Student: The target is the uncharacterized N-acetyltransferase p20 from Bacillus licheniformis.

Target sequence: METLYTERLTLRKMELEDADVLCQYWSDPEVTKYMNITPFTDVSQARDMIQMINDLSLEGQANRFSIIVKETDEVIGTCGFNMIDQENGRAEIGYDLGRNHWGKGFASEAVQKLIDYGFTSLNLNRIEAKVEPENTPSIKLLNSLSFQKEGLLRDYEKAKGRLIDVYMFSLLKREYAG

Starting minibinder: MSDRYSLGFSFFGSNKPMPGIKSKRPVSAYEGHALITQEEFKEITKNMDFEEMFEYYKKLRKEAEEKAKKKKQ

Co-folded model of the target and the binder:
């Protein structure tokens, strides 16, 4: 799995050594509010998650990077393609950040790099995001990256024991300026 | 300033099976011991939400670990 770089960030394959810090983030209910997990209560859950993500990503059908701040060498969250449909040239993005790293433009910087990687290195045609309507900060991020809101998908998927609505957002390769 | 929340931690949950993909690669292996393939995992978990899939993955890994320990005896 390729390591990616931005001005401030390194995006690298997740490692089991990230589990302690990622567990701190994934145990915070504000971080997990719009994620499809209930807050973790034990670091073994983070280790198992990292293992599952890496195991299920080996055939290029998904990937997840740890997000590292170059200056401090600190793991601040994760991002990646939750699903890569290679035949149809599309992928779905996802990201999460520890709460103390919000409001500094890190998610926007990481997601911009994923978009560039997806369109240029993975030769995707379409990048998607599914966002709960109440997740206003993520909607603002997607709008700032010129994603188009395509509509509301009602009762679209099951998360944490219930069906949820999501907005479908997309960005096409022909709309991407590089 | 628009990066306060996560988009989600979805993995395979909203994905259609890819046409022509028949992966026999093991999933949830422990020291070379695995119970099922990626294709089987996707089929078994296709109607699970992410947390249900995660619990199933952990179960498979624990069973693979137990199988590996029995072989060492």
């Amino acid at each position: 799995m390729e390591t990616l770089y931005t001005e401030r960030l390194t995006l690298r394959k997740m490692e089991l050594e990230d589990a302690d810090v990622l567990c701190q983030y994934w145990s915070d209910p504000e971080v997990t509010k719009y994620m499809n997990i209930t807050p973790f209560t034990d670091v073994s859950q983070a280790r198992d998650m990292i293992q599952m993500i890496n195991d299920l990503s080996l055939e290029g059908q998904a990937n997840r990077f740890s997000i590292i701040v170059k200056e401090t060498d600190e793991v601040i969250g994760t991002c990646g393609f939750n699903m890569i449909d290679q035949e149809n040239g599309r992928a779905e993005i996802g990201y999460d950040l520890g709460r103390n790293h919000w409001g500094k433009g890190f998610a926007s910087e990481a997601v911009q790099k994923l978009i560039d990687y997806g369109f240029t290195s993975l030769n995707l045609n379409r990048i998607e995001a599914k966002v709960e309507p109440e997740n206003t900060p993520s909607i603002k991020l997607l709008n700032s990256l010129s994603f188009q809101k395509e509509g509301l998908l009602r009762d679209y998927e099951k998360a944490k024991g219930r069906l949820i609505d999501v907005y479908m957002f997309s960005l096409l390769k022909r709309e991407y300026a590089g | 300033m628009s990066d306060r929340y996560s988009l989600g931690f979805s993995f395979f949950g909203s994905n259609k099976p890819m046409p022509g993909i028949k992966s026999k690669r093991p999933v949830s292996a422990y020291e070379g011991h695995a119970l099922i393939t990626q294709e089987e995992f996707k089929e078994i978990t296709k109607n699970m939400d992410f947390e249900e899939m995660f619990e199933y993955y952990k179960k498979l890994r624990k069973e693979a670990e137990e199988k590996a320990k029995k072989k060492k005896q």

Tutor: The structures here are computed, and every effect on binding is a prediction drawn from them, not a measurement.

Student: If the binder's Lys58→Arg variant were made, would it lose grip on the target?

Tutor: No, its predicted grip tightens slightly. In the binder's second helix, Lys58 only rests against target Asp48. Arginine forms a salt bridge with it, hydrogen-bonds to target Ser44 and touches Gln45, probably because its broad charged tip can serve several polar partners. This variant becomes the current lead.

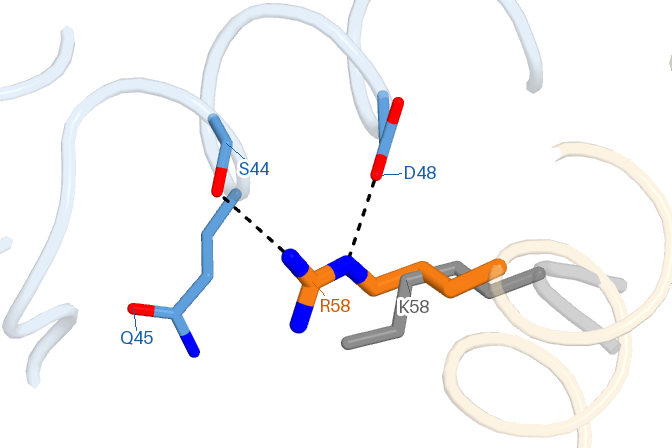
Lys58→Arg, with the old side chain in gray, the new one in orange, and target Ser44, Gln45 and Asp48 in blue. Each close-up shows one of several predicted models, with close polar atoms joined by dashes; a bond that most other predictions lack is treated as absent in the text.

Student: True or false: Ser6→Ala would outperform the current lead in binding.

Tutor: False, the two are predicted to tie. This loop position loses its hydrogen bonds to target Tyr95 and Asn135. The binder shifts, and alanine settles against target Tyr95 and Leu141, which may compensate. Ser6 stays.

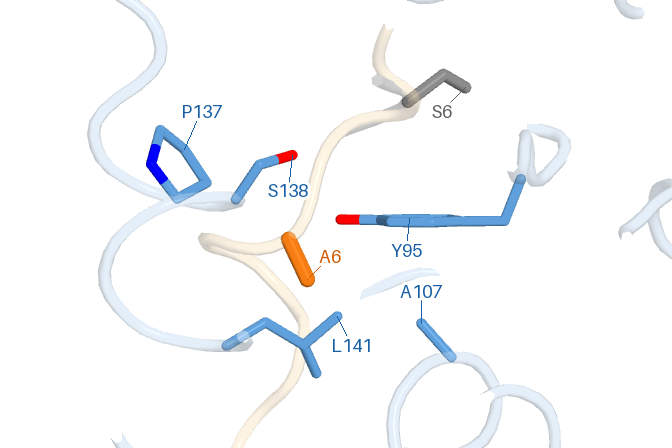
Ser6→Ala near target Tyr95 and Leu141, with the old binder overlaid on the new pose.

Student: Does Met18→Pro/Lys42→Phe/Asn47→Asp/Glu51→Asp weaken binding?

Tutor: No, modelled binding looks unaffected. In a shifted pose, Pro18 adds contact with target Met83, and Phe42 reaches target Leu56. Binder position 47 still has no steady partner, while Asp51 preserves the hydrogen bonds to target Thr38. The current lead stands.

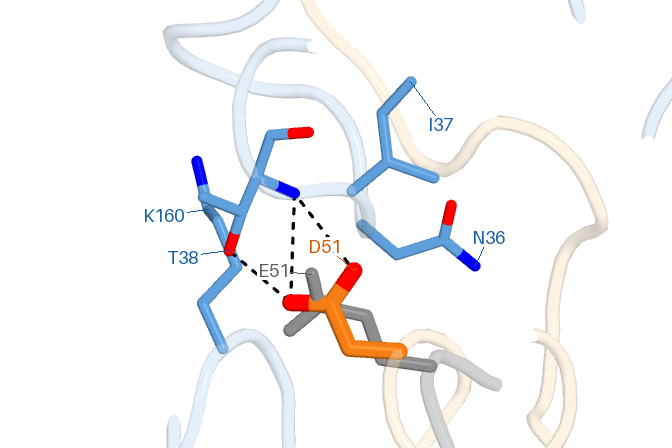
Glu51→Asp beside target Ile37 and Thr38.

Student: Would a Ser6→Trp variant lose its grip?

Tutor: No, its expected grip stays the same, so it is set aside. The large ring lies against target Glu30, Val31, Tyr34, Tyr95 and Trp102, but the binder moves and its Arg4 and Tyr5 lose backbone hydrogen bonds. Gains and losses seem to cancel.

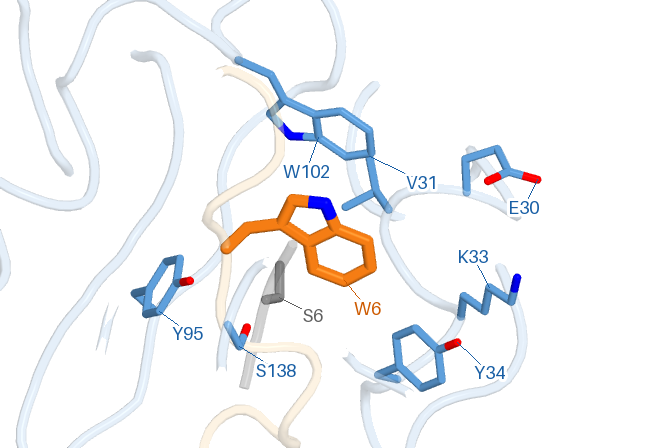
Ser6→Trp among target Tyr34, Tyr95 and Trp102.

Student: True or false: Arg4→Trp/Leu7→Met/Phe50→Ser/Phe54→Val would outperform the current lead.

Tutor: False, it is predicted to do far worse and is dropped. In the current lead, Arg4 touches target Trp102, Leu7 lies along target Tyr95, and both phenylalanines cover target Met49 and Met52. The variant cannot be placed reliably, so its contacts are unknown. Removing the rings from that hydrophobic patch is a plausible cause, but this step isolates no replacement.

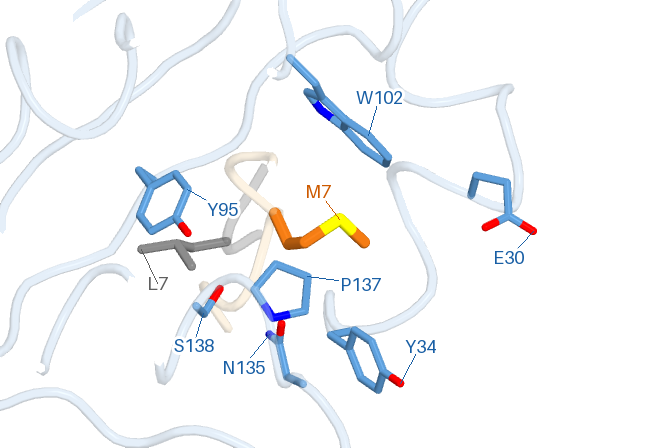
Leu7→Met near target Tyr95 and Ser138, with the old binder overlaid on the new pose.

Student: Does Tyr5→Ile/Ser10→Leu/Phe12→Tyr/Met18→Leu weaken binding?

Tutor: No, predicted binding is about the same. Ile5 and Leu10 give up hydrogen bonds but still touch the target, Tyr12 keeps target Leu56, and Leu18 adds target Met83 and Asp85. These loop replacements may simply trade polar contacts for packing, and none is kept.

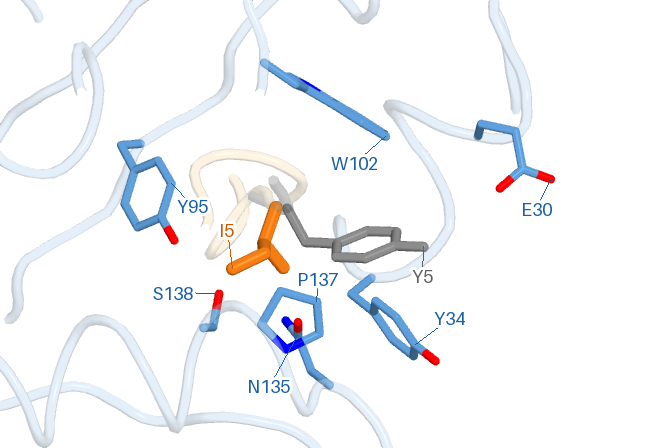
Tyr5→Ile near target Tyr95, Pro137 and Ser138.

Student: If Met1→Tyr/Phe11→Ile/Arg25→Phe/Phe54→Ala were made, would it lose grip?

Tutor: Yes, its computed grip loosens greatly, and it is discarded. Phe54 spans target Phe40, Gln45, Asp48, Met49 and Met52, whereas alanine reaches only Met52. Phe25 cannot keep arginine's salt bridge to target Glu59. As the binder shifts, its Ile11 finds new partners and Tyr1 has no steady one. Both steps that shrink Phe54 fare badly, which suggests the ring matters, although other replacements accompany it each time.

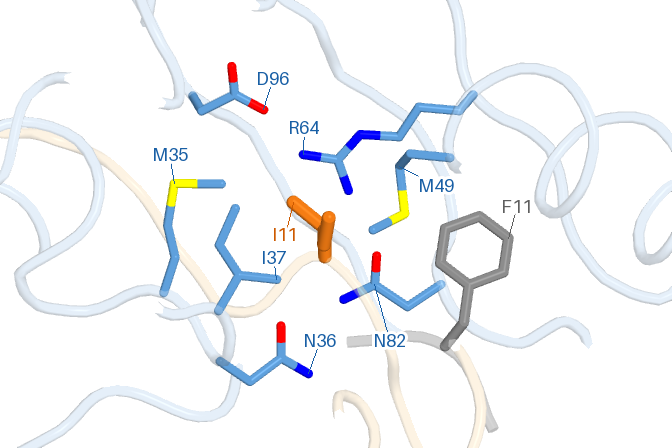
Phe11→Ile near target Met35, Met49 and Arg64, with the old binder overlaid on the new pose.

Student: True or false: Arg4→Trp/Ser23→Arg/Gln38→Arg/Glu51→Ser would bind better than the current lead.

Tutor: False, a tie is predicted, so nothing carries forward. Trp4 still lies against target Trp102 and Pro137, and Arg38 adds target Leu58. Arg23 loses serine's hydrogen bond to target Glu59, while Ser51 bonds to target Asn36 instead of Thr38.

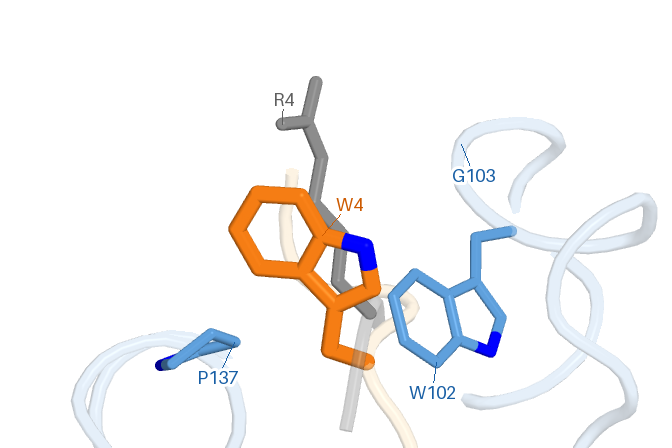
Arg4→Trp beside target Trp102 and Pro137.

Student: Does Arg4→Glu/Asn15→Lys/Met18→Pro/Ser28→Asn weaken binding?

Tutor: No, it looks unaffected in the prediction. The binder repositions, with Glu4 trading target Trp102 and Pro137 for a backbone bond to Gly103. Lys15 gains target Glu157 and Lys158, and Pro18 only grazes the surface. Asn28 bonds to target Asp55 through its backbone, as serine does. The current lead is unchanged.

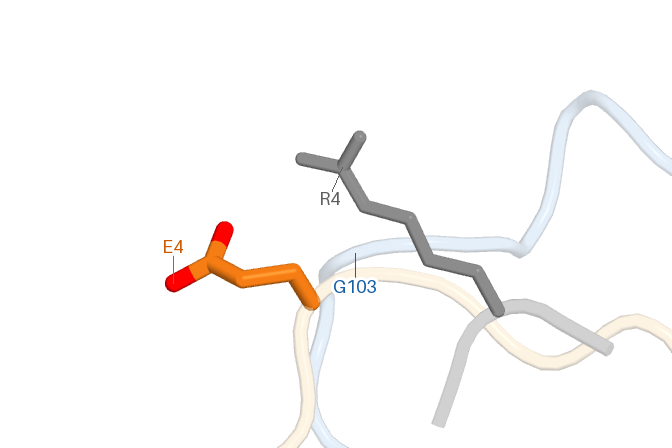
Arg4→Glu near target Gly103, with the old binder overlaid on the new pose.

Student: Would Asp3→Arg/Arg4→Lys/Met18→Pro/Ile21→Phe loosen the grip?

Tutor: No, the modelled grip holds level, and the current lead remains. The pose changes, and Arg3 and Lys4 make sparser contacts around target Trp102 and Gly103. Pro18 keeps target Gln61, while Phe21 lies against target Glu59 and Gln61, perhaps offsetting the loss.

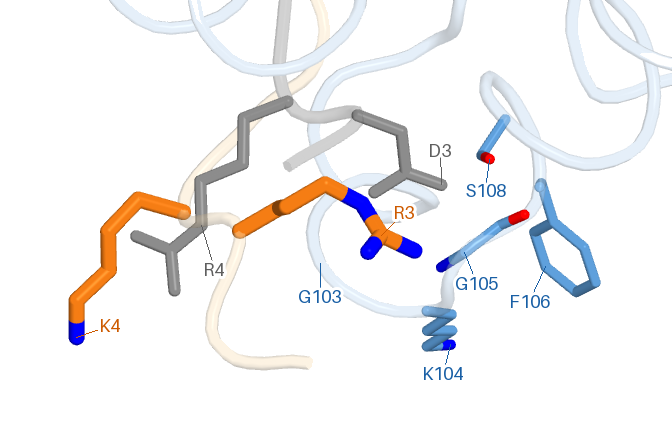
Asp3→Arg/Arg4→Lys near target Gly103 and Lys104, with the old binder overlaid on the new pose.

Student: True or false: Met18→Pro/Ile21→Phe/Ser28→Ala/Glu51→Asp would outperform the current lead.

Tutor: True, it is predicted to bind better and becomes the current lead. In a shifted pose, Pro18 extends beyond target Gln61 to Met83, Ile84 and Asp85. Phe21 covers target Glu59 and Gln61, where isoleucine only brushes Gln61. Ala28 and Asp51 retain the hydrogen bonds to target Asp55 and Thr38, respectively. A rigid proline and a broad ring may seat the loop more snugly, but that pair also appears in the previous tie, so the credit belongs to the combination.

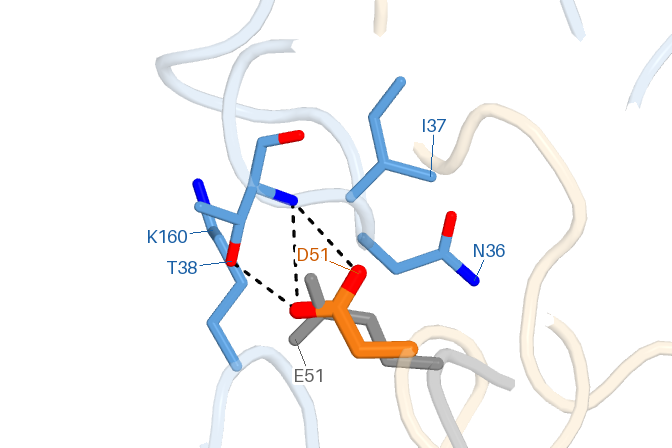
Glu51→Asp with target Asn36, Ile37 and Thr38.

Student: Does Asp3→Ser/Arg4→Lys/Ser14→Ile/Arg25→Glu weaken binding?

Tutor: No, computed binding hardly changes. Glu25 puts a negative charge near target Glu59, which should be unfavorable. However, the binder moves, Ile14 finds hydrophobic partners in target Leu56 and Ala62, and Lys4 meets target Gly103 and Lys104. Binder position 3 stays unengaged. None of these is adopted.

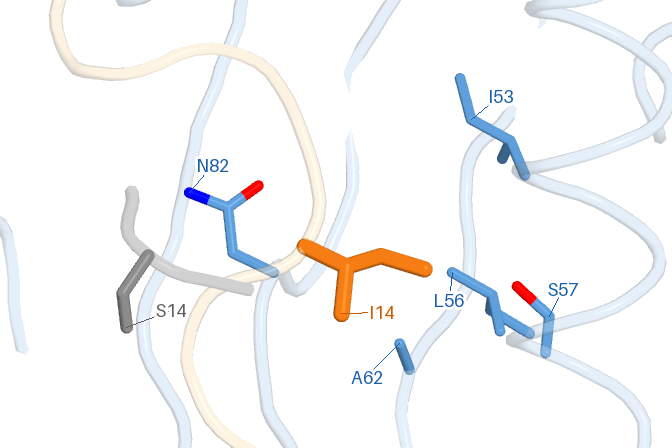
Ser14→Ile near target Leu56 and Ala62, with the old binder overlaid on the new pose.

Student: If Tyr5→Phe were made, would the binder lose grip?

Tutor: No, its predicted grip stays the same. Either ring rests on target Pro137, while packing against target Trp102 gives way to a backbone hydrogen bond. The hydroxyl seems dispensable, though Tyr5 is retained.

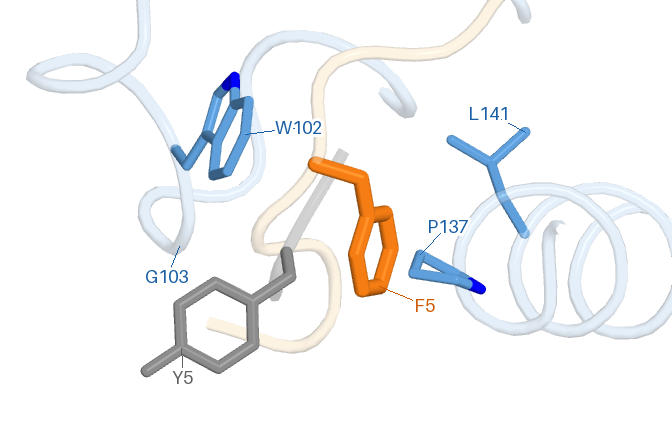
Tyr5→Phe beside target Trp102 and Pro137.

Student: True or false: Phe12→Lys would outperform the current lead.

Tutor: False, it is expected to underperform slightly. Phe12 nestles against target Met49, Ile53 and Arg64, with a backbone bond to Asn36. In the altered pose, lysine sits by target Lys130 and Tyr156 instead. A charge probably suits the original, partly hydrophobic site less well, so Phe12 stays.

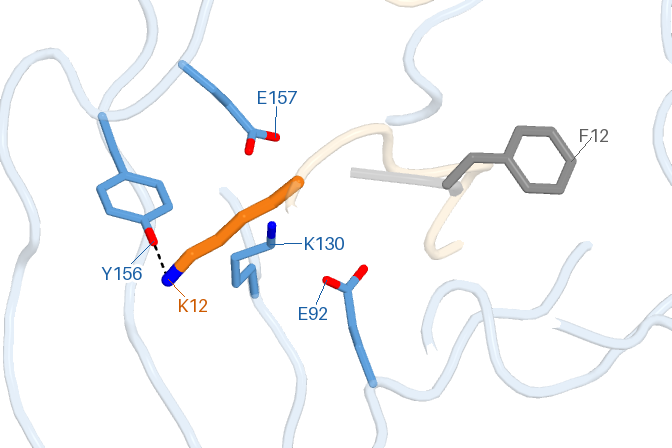
Phe12→Lys near target Lys130 and Tyr156, with the old binder overlaid on the new pose.

Student: Does Ser10→Trp weaken binding?

Tutor: Yes, in the prediction it does. Tryptophan gains target Asn36, Glu92 and Lys130, but the backbone bond to target Tyr34 disappears, as does binder Leu7's bond to target Tyr95. Leucine here is tolerated in an earlier combination, so the bulkier ring may be what displaces the loop. Ser10 stays.

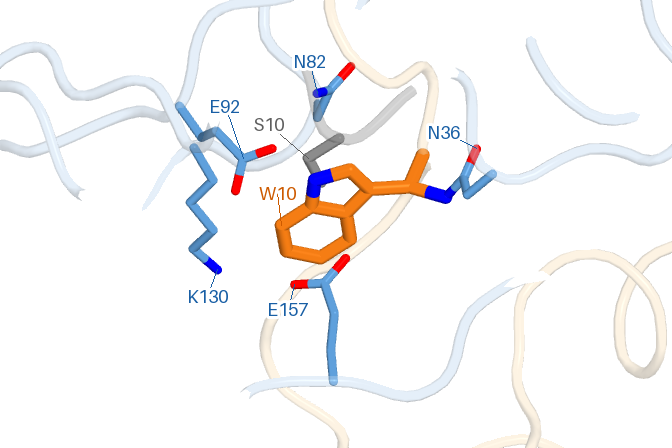
Ser10→Trp near target Asn36, Glu92 and Lys130, with the old binder overlaid on the new pose.

Student: Would a Lys42→Phe variant lose grip?

Tutor: No, its modelled grip tightens slightly, making it the current lead. Lys42, in the binder's first helix, has no steady partner, and phenylalanine merely skims target Gln61, so direct contacts do not explain the gain. Elsewhere, binder Arg25 gains a salt bridge to target Asp55, while binder Gly8 and Ser10 lose backbone bonds. The effect may depend on context, since this replacement also appears in an earlier tie.

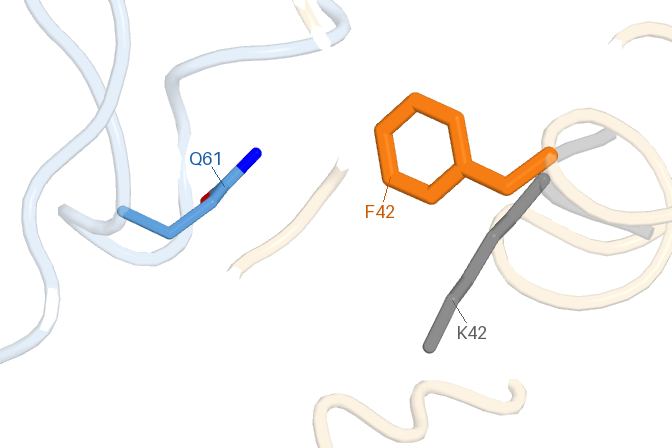
Lys42→Phe near target Gln61.

Student: Which design is best overall?

Tutor: The one carrying Met18→Pro/Ile21→Phe/Ser28→Ala/Lys42→Phe/Glu51→Asp/Lys58→Arg. It is predicted to bind far better than the start, and its interface is modelled with confidence.

Its sequence: MSDRYSLGFSFFGSNKPPPGFKSKRPVAAYEGHALITQEEFFEITKNMDFDEMFEYYRKLRKEAEEKAKKKKQ

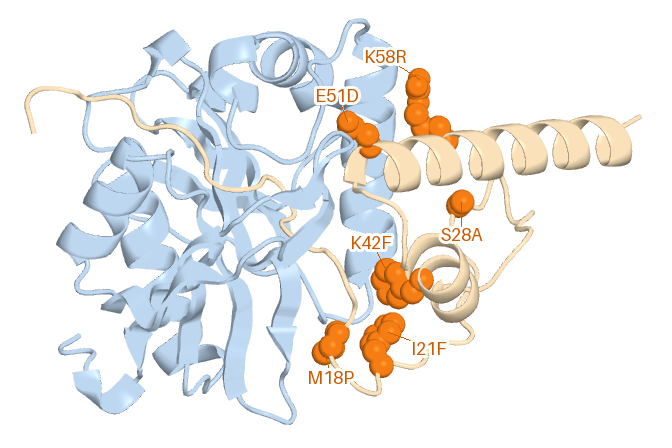
The whole final complex, with the target in pale blue, the binder in pale orange and side chains that differ from the start as orange spheres.

Student: So what does this target want from a binder?

Tutor: The predictions favor a helix with large hydrophobic side chains, Phe50 and Phe54, over target Met49 and Met52. Polar partners surround them: binder Arg58 for target Asp48 and Ser44, Asp51 for target Thr38, Glu52 for target Lys158, and Tyr57 and Arg25 for target Asp55.

In the binder's loops, they favor an aromatic ring at 12 by target Ile53, and backbone hydrogen bonds from Leu7 and a compact Ser10 to target Tyr95 and Tyr34. Pro18 and Phe21 near target Gln61 are favored in combination with Ala28 and Asp51, and Phe42 in the first helix adds a little in that setting. Binder positions 3 to 6 accept varied side chains without predicted gain.

The predictions argue against tryptophan at 10, mildly against lysine at 12 and, on the evidence of combined replacements only, against shrinking Phe50 or Phe54.